The target is a DUF2218 domain-containing protein from Pseudomonadota.

Target sequence: MLQSHTMIATPTASRYITRLCKHWGHRFHVDFDEQQGFIDFGDAQCRLAATATTLGITLISDNEASAELETVVEEHLLRFVPAGEHLAFAWQRTPAEAGGDAP

Starting nanobody, numbered sequentially along the chain: QVQLVESGGGSVQAGGSLRLSCAASGNVRIIYTMGWFRQGPGKEREGVASIVIRNGKTYYTDSVKGRFTISQDNAKNTIYLQMNSLKPEDTAMYFCAGSDVPIARSLKPRYYEYWGRGTQVTVSS

Predicted starting complex, target first:
């Protein structure tokens, strides 16, 4: 398993969490509020965390799917970006950690 | 929009083989996983096999392992299901499905957004 993480500068992180979780909530198990989101794709997971100025995204997947899942999340978020705003993604990949980390 | 069209269904005696095809058209770029599902009379739709398009990773339900093979031809935006050693219990309507997430182990129908109309496979004893 592999973990991919990016921290994105944005003043509207909570809206991205809500829109992304609603998009996939009809097909996948999701749990979210204004500050945090979780999406269970079955053999992959997406965790989102908002501050006033950042959106953190963590993906857990098998090694073969990580780059494609990063691209899928980027493409979905870019659909929500208003004119004149830009999101910058800088994914860092690490081995997935064991344990019961809370969001 | 994405359209999925299945073909290759038919009737065959037990022990025989069939090859199903599913051609994708429209905005195929948004499809990251494709799969085959089946539904017998009075039963719920169940996953048969799936493939992640970009990396070719495949998964199968246990009852078809060693008998069925999913494959792809990306130049034609088409996936196939080669079905060998067919049994009467394989009789079902077979559906092609697509998902915008690259998750091969997802053999659950609810994970797929795009669906074909199905092609009937009938296996007589």
């Amino acid at each position: 398993m592999l973990q991919s993480h990016t921290m994105i500068a944005t003043p509207t992180a909570s809206r991205y969490i809500t829109r992304l979780c609603k998009h996939w909530g009809h097909r996948f198990h999701v749990d979210f509020d204004e500050q945090q989101g979780f999406i269970d794709f079955g053999d992959a997971q997406c965790r989102l965390a908002a501050t006033a100025t950042t959106l953190g995204i963590t993906l857990i997947s098998d090694n073969e799917a990580s780059a494609e899942l990063e691209t899928v999340v980027e493409e979905h978020l870019l659909r929500f970006v208003p004119a004149g705003e830009h999101l910058a993604f800088a994914w860092q990949r690490t081995p997935a950690e064991a344990g019961g980390d809370a969001p | 929009q994405v359209q999925l069209v299945e073909s290759g269904g038919g009737s065959v005696q037990a022990g025989g083989s069939l090859r199903l095809s599913c051609a994708a058209s429209g905005n195929v770029r948004i499809i990251y996983t494709m799969g085959w599902f089946r539904q017998g009379p009075g039963k719920e739709r169940e996953g048969v096999a799936s493939i992640v398009i970009r990396n070719g990773k495949t998964y199968y339900t246990d009852s078809v392992k060693g008998r069925f093979t999913i494959s792809q031809d990306n130049a034609k935006n088409t996936i196939y299901l080669q079905m060998n050693s067919l049994k009467p219990e394989d009789t079902a309507m077979y559906f092609c499905a697509g998902s915008d997430v690259p998750i091969a182990r997802s053999l659950k129908p609810r994970y797929y957004e795009y669906w074909g109309r199905g092609t009937q496979v009938t296996v007589s004893s």

All structures and binding changes here are computed predictions rather than measurements.

## Trial 1: Ala104Lys

Q: What happens to binding when the nanobody carries Ala104Lys in CDR3?

A: It is predicted to go down. Alanine only grazes the target's Asp43, whereas lysine lies against target Asp62 and Ala65 and forms salt bridges with Asp62 and Glu64. The binder's Ile30 gains contact with target Arg79, but its Pro102 loses target Leu69. The new charge pairs may not repay the disturbed hydrophobic packing.

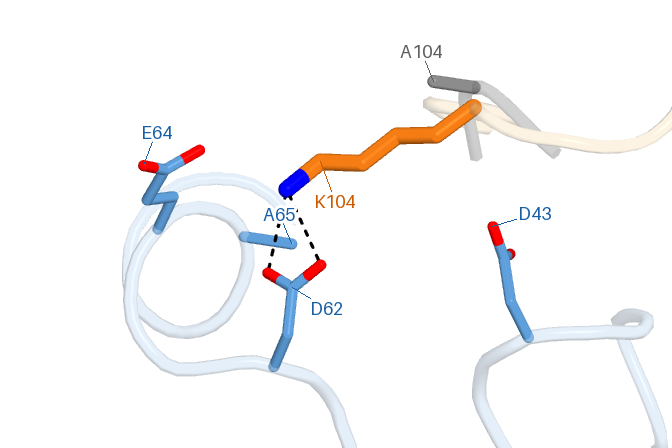
Ala104Lys, with the old side chain in gray, the new one in orange, and target Asp43, Asp62, Glu64 and Ala65 in blue. Only one of the repeated predictions is pictured each time, with dashes for its possible hydrogen bonds; the discussion ignores those that don't recur across predictions.

## Trial 2: Ile103Gly

Q: If Ile103Gly were made in CDR3, would binding suffer?

A: Yes, predicted binding suffers badly. Isoleucine rests against the target's Phe28 and Phe41, and with glycine the binder cannot be placed reliably. Removing the side chain probably both uncovers these rings and loosens the loop.

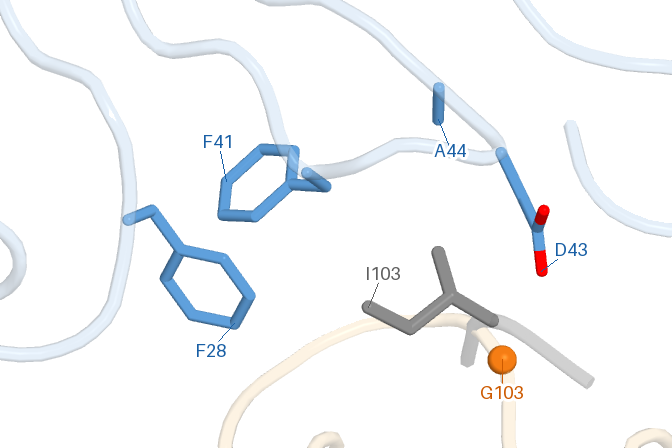
Ile103Gly beside target Phe28, Phe41, Asp43 and Ala44.

## Trial 3: Tyr59Glu

Q: In what direction, if any, would Tyr59Glu in CDR2 move binding?

A: Downward, in the prediction. Tyrosine just brushes the target's Asp62, and glutamate finds no lasting contact. Repulsion between the acids is plausible, though such light contact explains little.

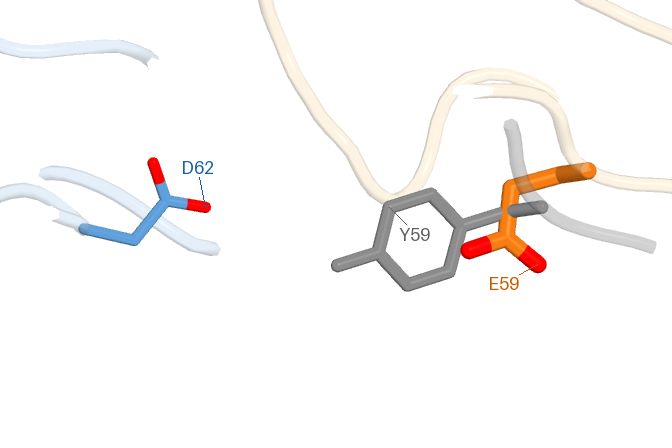
Tyr59Glu with target Asp62.

## Trial 4: Val101Leu

Q: Would you estimate that Val101Leu in CDR3 improves, impairs or maintains binding?

A: It is expected to impair it. Valine nestles against the target's Trp24, Phe28 and Phe41, while the leucine variant has no dependable docked position. Both residues are hydrophobic, so this aromatic cluster seems to select for shape, with too little room for a longer side chain.

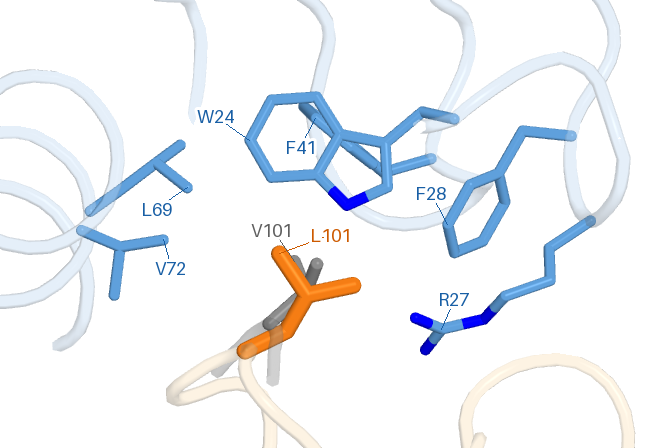
Val101Leu among target Trp24, Phe28, Phe41 and their neighbors.

## Trial 5: Glu113Asp

Q: Does Glu113Asp in CDR3 confer improved recognition of the target?

A: No, predicted recognition is about the same. The shorter aspartate keeps both the packing and the salt bridge with the target's Arg27, which suggests some tolerance for length. The starting design remains the baseline.

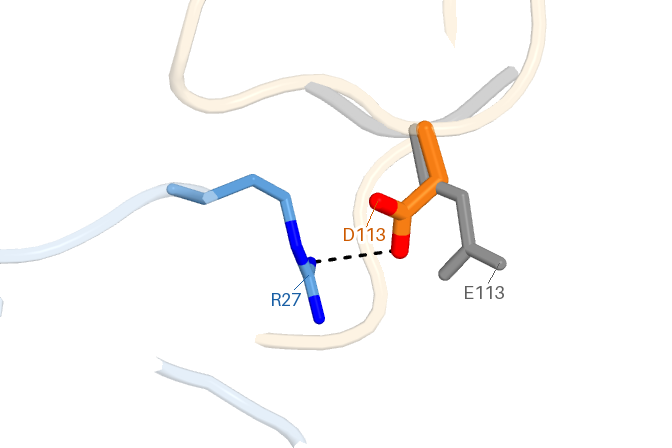
Glu113Asp beside target Arg27.

## Trial 6: Ser106His

Q: What happens to binding in the Ser106His variant?

A: Modelled binding goes down. This CDR3 serine has no consistent partner on the target, whereas histidine meets target Gly42 and Asp43 and hydrogen-bonds to the Asp43 backbone. These added contacts do not explain the decline.

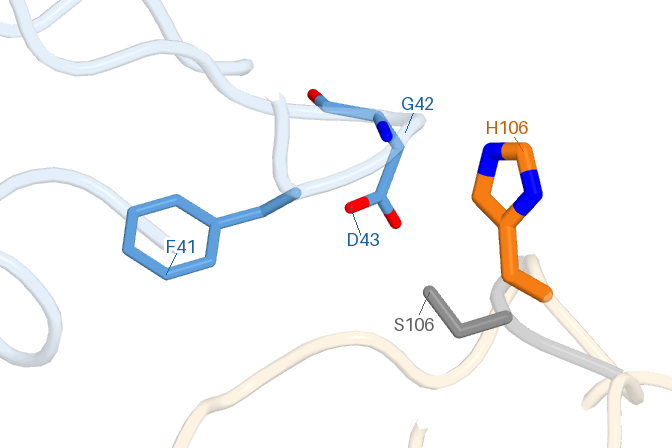
Ser106His near target Phe41, Gly42 and Asp43.

## Trial 7: Glu113Gln

Q: If Glu113Gln were made, would binding suffer?

A: No, it is predicted to hold roughly steady, and the baseline stays. Glutamine still lies against the target's Arg27, with a hydrogen bond replacing the salt bridge. The binder's Tyr111 gains a backbone hydrogen bond to Arg27, while its Arg105 loses one to target Asp43. A negative charge appears dispensable here.

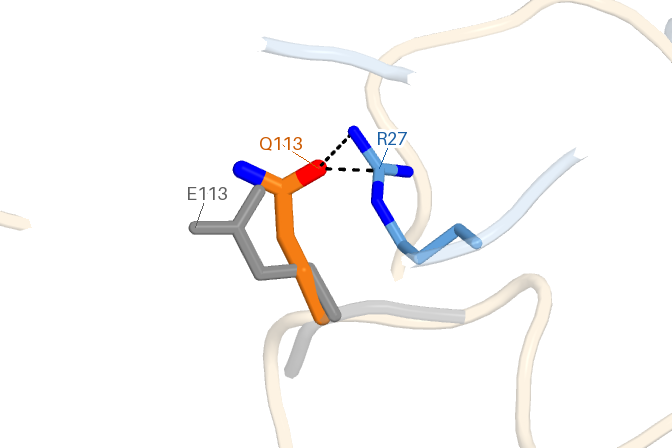
Glu113Gln beside target Arg27.

## Trial 8: Ile103Thr/Arg105Asn

Q: In what direction, if any, would Ile103Thr/Arg105Asn in CDR3 move binding?

A: Downward, as computed. Threonine keeps isoleucine's contact with the target's Phe41 but not with Phe28. Asparagine only skims target Asp43, where arginine makes a backbone hydrogen bond. Either loss could matter, and this trial cannot separate them.

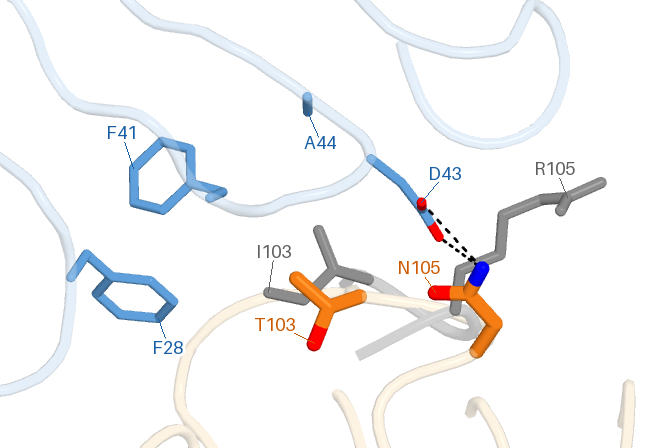
Ile103Thr/Arg105Asn with target Phe28, Phe41, Asp43 and Ala44.

## Trial 9: Asn55Arg

Q: Is Asn55Arg in CDR2 likely to improve, impair or maintain binding?

A: It is predicted to improve it. Asparagine hydrogen-bonds to the backbone of the target's Glu64. Arginine stretches along target Glu64, Ala65 and Glu68 and forms salt bridges with both glutamates, although the binder's Arg54 loses its contact with Glu68. A long, positive side chain seems well suited to this acidic helix, and Asn55Arg joins the baseline.

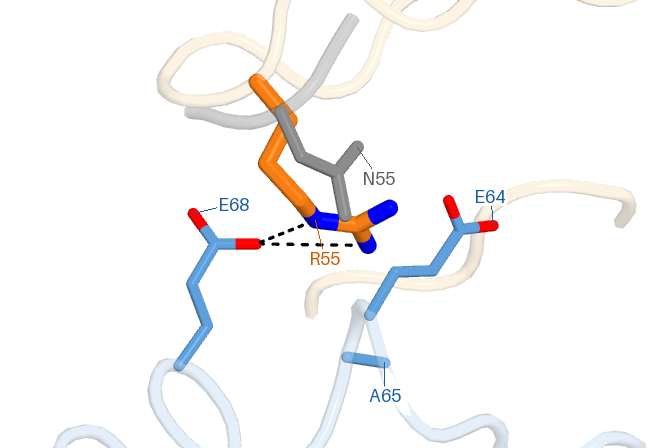
Asn55Arg with target Glu64, Ala65 and Glu68.

## Trial 10: Ala104Lys

Q: With Arg55 in the binder, does Ala104Lys confer improved recognition?

A: No, predicted recognition worsens. Lysine again pairs with the target's Asp62 and Glu64 and makes a backbone hydrogen bond to Asp43, while binder Arg55 adds a bond to the Glu64 backbone. However, the binder's Ile103 loses target Phe28. As before, the lysine may gain its salt bridges at the expense of nearby packing.

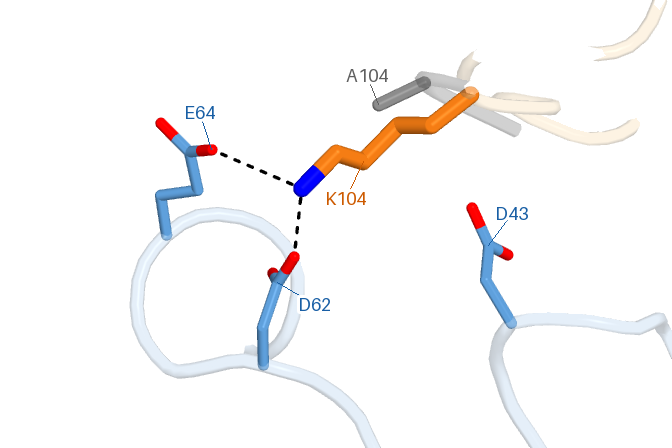
Ala104Lys with target Asp43, Asp62 and Glu64.

## Trial 11: Tyr32Phe/Pro102Glu

Q: What happens to binding in the Tyr32Phe/Pro102Glu variant?

A: Predicted binding falls sharply. In the baseline, Tyr32 of CDR1 touches the target's Val72 and hydrogen-bonds to its Glu75, while Pro102 of CDR3 sits against target Glu68, Leu69 and Val72. The variant yields no trustworthy structure of the complex. Phenylalanine lacks the bonding hydroxyl, and glutamate replaces a rigid ring with a negative charge near hydrophobic and acidic residues. Either or both could be responsible.

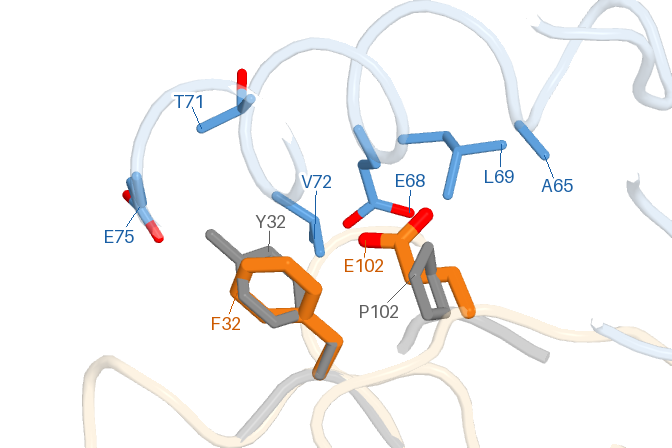
Tyr32Phe/Pro102Glu laid onto the baseline's pose, near target Glu68, Leu69, Val72 and Glu75.

## Trial 12: Tyr32His/Arg110Glu

Q: If Tyr32His/Arg110Glu were made, would binding suffer?

A: No, it is predicted to improve. Histidine keeps the contact with the target's Val72 and trades the hydrogen bond to Glu75 for one to Glu68. Both His32 and the binder's Arg54 now lie against that glutamate. In CDR3, Arg110 hydrogen-bonds to the backbone of target Arg27, which Glu110 hardly reaches. The histidine offers the more visible explanation, but neither substitution is tested alone. Both enter the baseline.

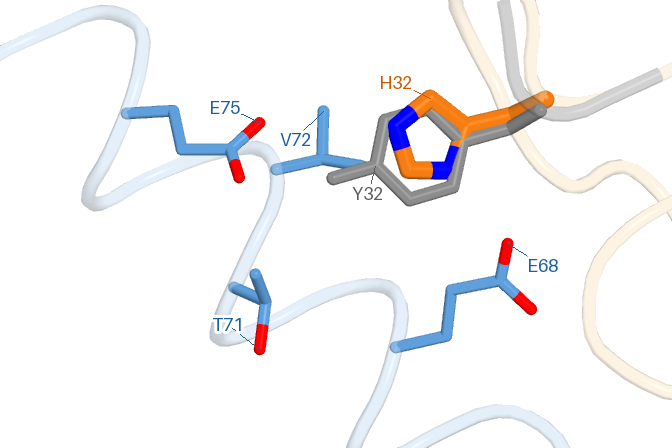
Tyr32His with target Glu68, Thr71, Val72 and Glu75.

## Trial 13: Ile103Thr

Q: In what direction, if any, would Ile103Thr alone move binding from this baseline?

A: Upward, in the prediction. Here isoleucine contacts only the target's Phe41. Threonine keeps that contact and adds packing and a hydrogen bond with target Asp43, while the binder's Arg105 gains a salt bridge to target Asp62. Its methyl and hydroxyl groups seem to suit a border between aromatic and acidic surface. Trial 8 may differ because it also removes Arg105, though its background is different too. Ile103Thr is carried forward.

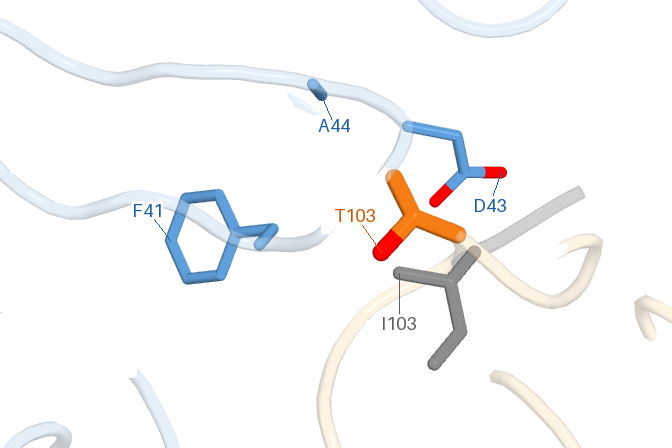
Ile103Thr beside target Phe41, Asp43 and Ala44.

## Trial 14: Thr103Asn

Q: Would you expect Thr103Asn to improve, impair or maintain binding?

A: It impairs computed binding. Asparagine hydrogen-bonds to the backbone of the target's Phe41 but gives up threonine's packing there and its contacts with target Asp43. The binder's Ala104 also loses its backbone hydrogen bond to Asp43. Polarity alone is apparently no replacement for threonine's compact, branched shape.

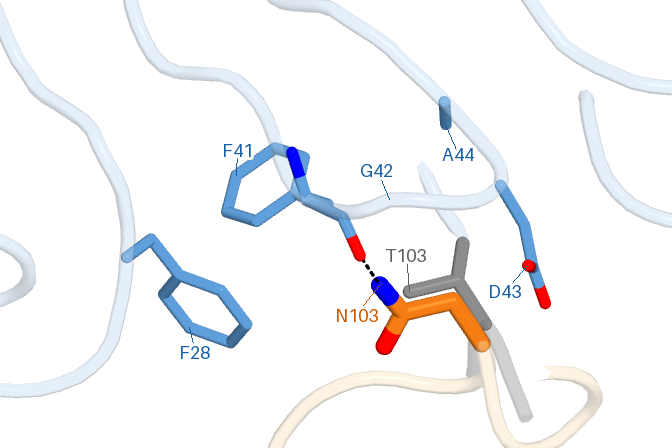
Thr103Asn near target Phe41, Gly42 and Asp43.

## Trial 15: Ala104Lys/Tyr111Phe

Q: Does Ala104Lys/Tyr111Phe in CDR3 confer improved recognition?

A: No, modelled recognition worsens. Lysine lies against the target's Asp43 and pairs with its Asp62. Phenylalanine keeps target Phe28 and gains a backbone hydrogen bond to Arg27, but loses tyrosine's contacts with Phe41 and Gly42. Elsewhere in the binder, Arg55 gains a salt bridge to target Glu64, Arg105 loses its bridge to Asp62, and Thr103 no longer rests against Phe41 and Asp43. The loop's fit seems poorer overall, and both substitutions could contribute.

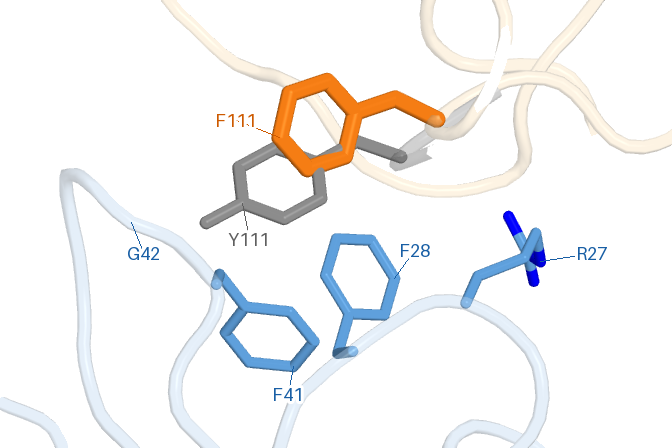
Tyr111Phe with target Arg27, Phe28, Phe41 and Gly42.

## Trial 16: Arg105Glu

Q: What happens to binding in the Arg105Glu variant?

A: It is predicted to drop steeply. Arginine lies against the target's Asp43, makes a backbone hydrogen bond to it and pairs with target Asp62. Glutamate retains only a glancing contact with Asp43, and the binder's Thr103 and Tyr111 both lose their packing against target Phe41. Repulsion from the aspartates probably unsettles this stretch of CDR3.

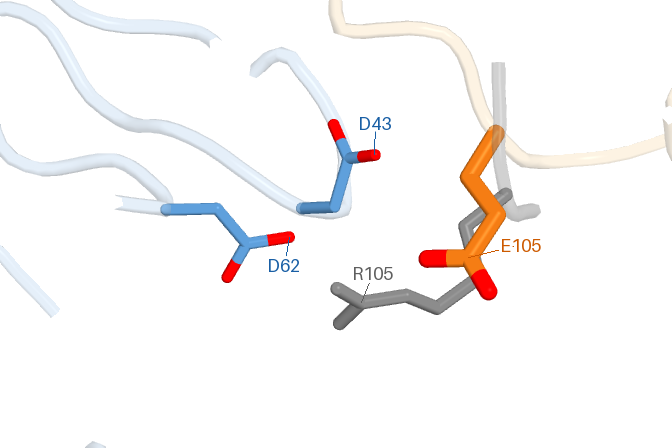
Arg105Glu with target Asp43 and Asp62.

## Trial 17: Ala104Lys

Q: If Ala104Lys alone were made on the present baseline, would binding suffer?

A: Yes, predicted binding suffers greatly. Lysine keeps alanine's backbone hydrogen bond to the target's Asp43 and adds a salt bridge to its Asp62. Yet binder Thr103 loses its packing against target Phe41 and Asp43, and binder Arg105 loses its backbone bond to Asp43. In every background tried, lysine here comes with lost contacts in the surrounding loop, which suggests crowding.

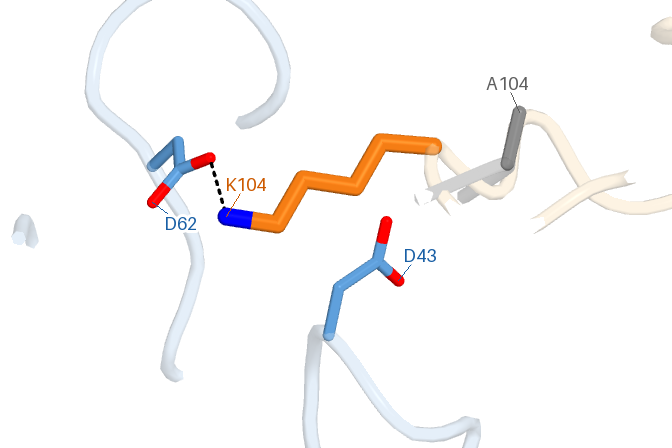
Ala104Lys beside target Asp43 and Asp62.

## Trial 18: Val52Phe

Q: In what direction, if any, would Val52Phe in CDR2 move binding?

A: Far downward, as computed. Valine scarcely reaches the target's Glu68, and phenylalanine makes no stable contact with the target. The binder's Thr103 loses its packing against target Phe41 and Asp43 while gaining a hydrogen bond to the Phe41 backbone. The bulky ring may act indirectly by displacing CDR3.

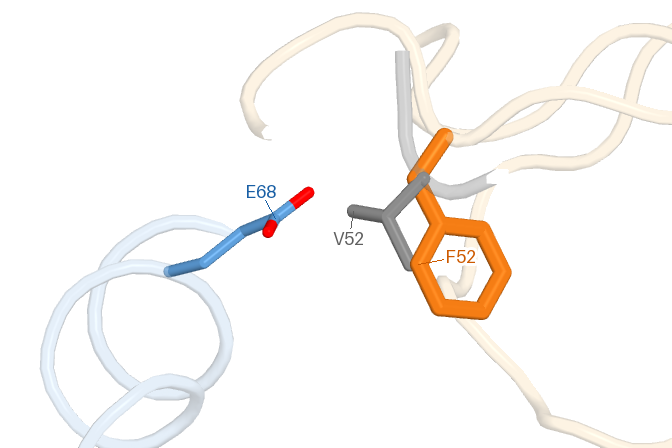
Val52Phe with target Glu68.

## What the predictions favor

The best design is the baseline from trial 13, carrying Tyr32His/Asn55Arg/Ile103Thr/Arg110Glu. Its interface is modelled with confidence, and its predicted binding is far better than that of the starting nanobody.

Final sequence: QVQLVESGGGSVQAGGSLRLSCAASGNVRIIHTMGWFRQGPGKEREGVASIVIRRGKTYYTDSVKGRFTISQDNAKNTIYLQMNSLKPEDTAMYFCAGSDVPTARSLKPEYYEYWGRGTQVTVSS

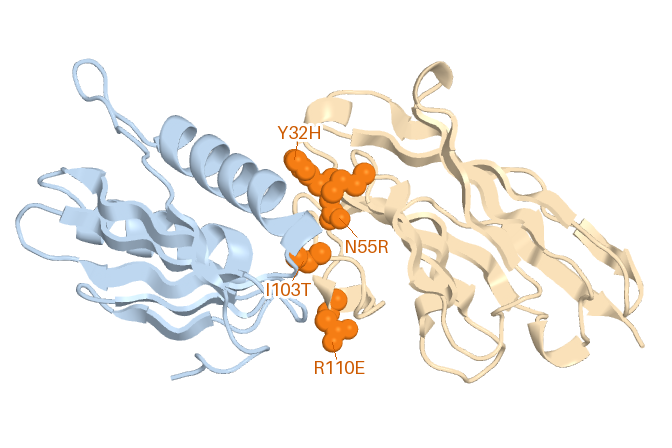
The final complex, with the target in pale blue, the binder in pale orange and the substituted side chains as orange spheres.

The predictions favor a compact CDR3 core, with binder Val101 against target Trp24, Phe28 and Phe41, and binder Pro102 against target Glu68, Leu69 and Val72. The binder's Asp100, never varied, hydrogen-bonds to target His23, Trp24 and His76 and pairs with Arg27. Its Tyr111 covers target Phe28 and Phe41, and position 103 suits a branched side chain, with threonine preferred in the final background.

Around this core, the target's acids favor arginine at binder positions 55 and 105. Binder His32 hydrogen-bonds to target Glu68, though its benefit is seen only together with Arg110Glu. Position 113 accepts glutamate, aspartate or glutamine.

The predictions disfavor the larger side chains tried at binder positions 52, 101, 104 and 106, glycine or asparagine at 103, glutamate at 59 or 105, and the pair Tyr32Phe/Pro102Glu. A new salt bridge appears to help only when the CDR3 packing stays intact.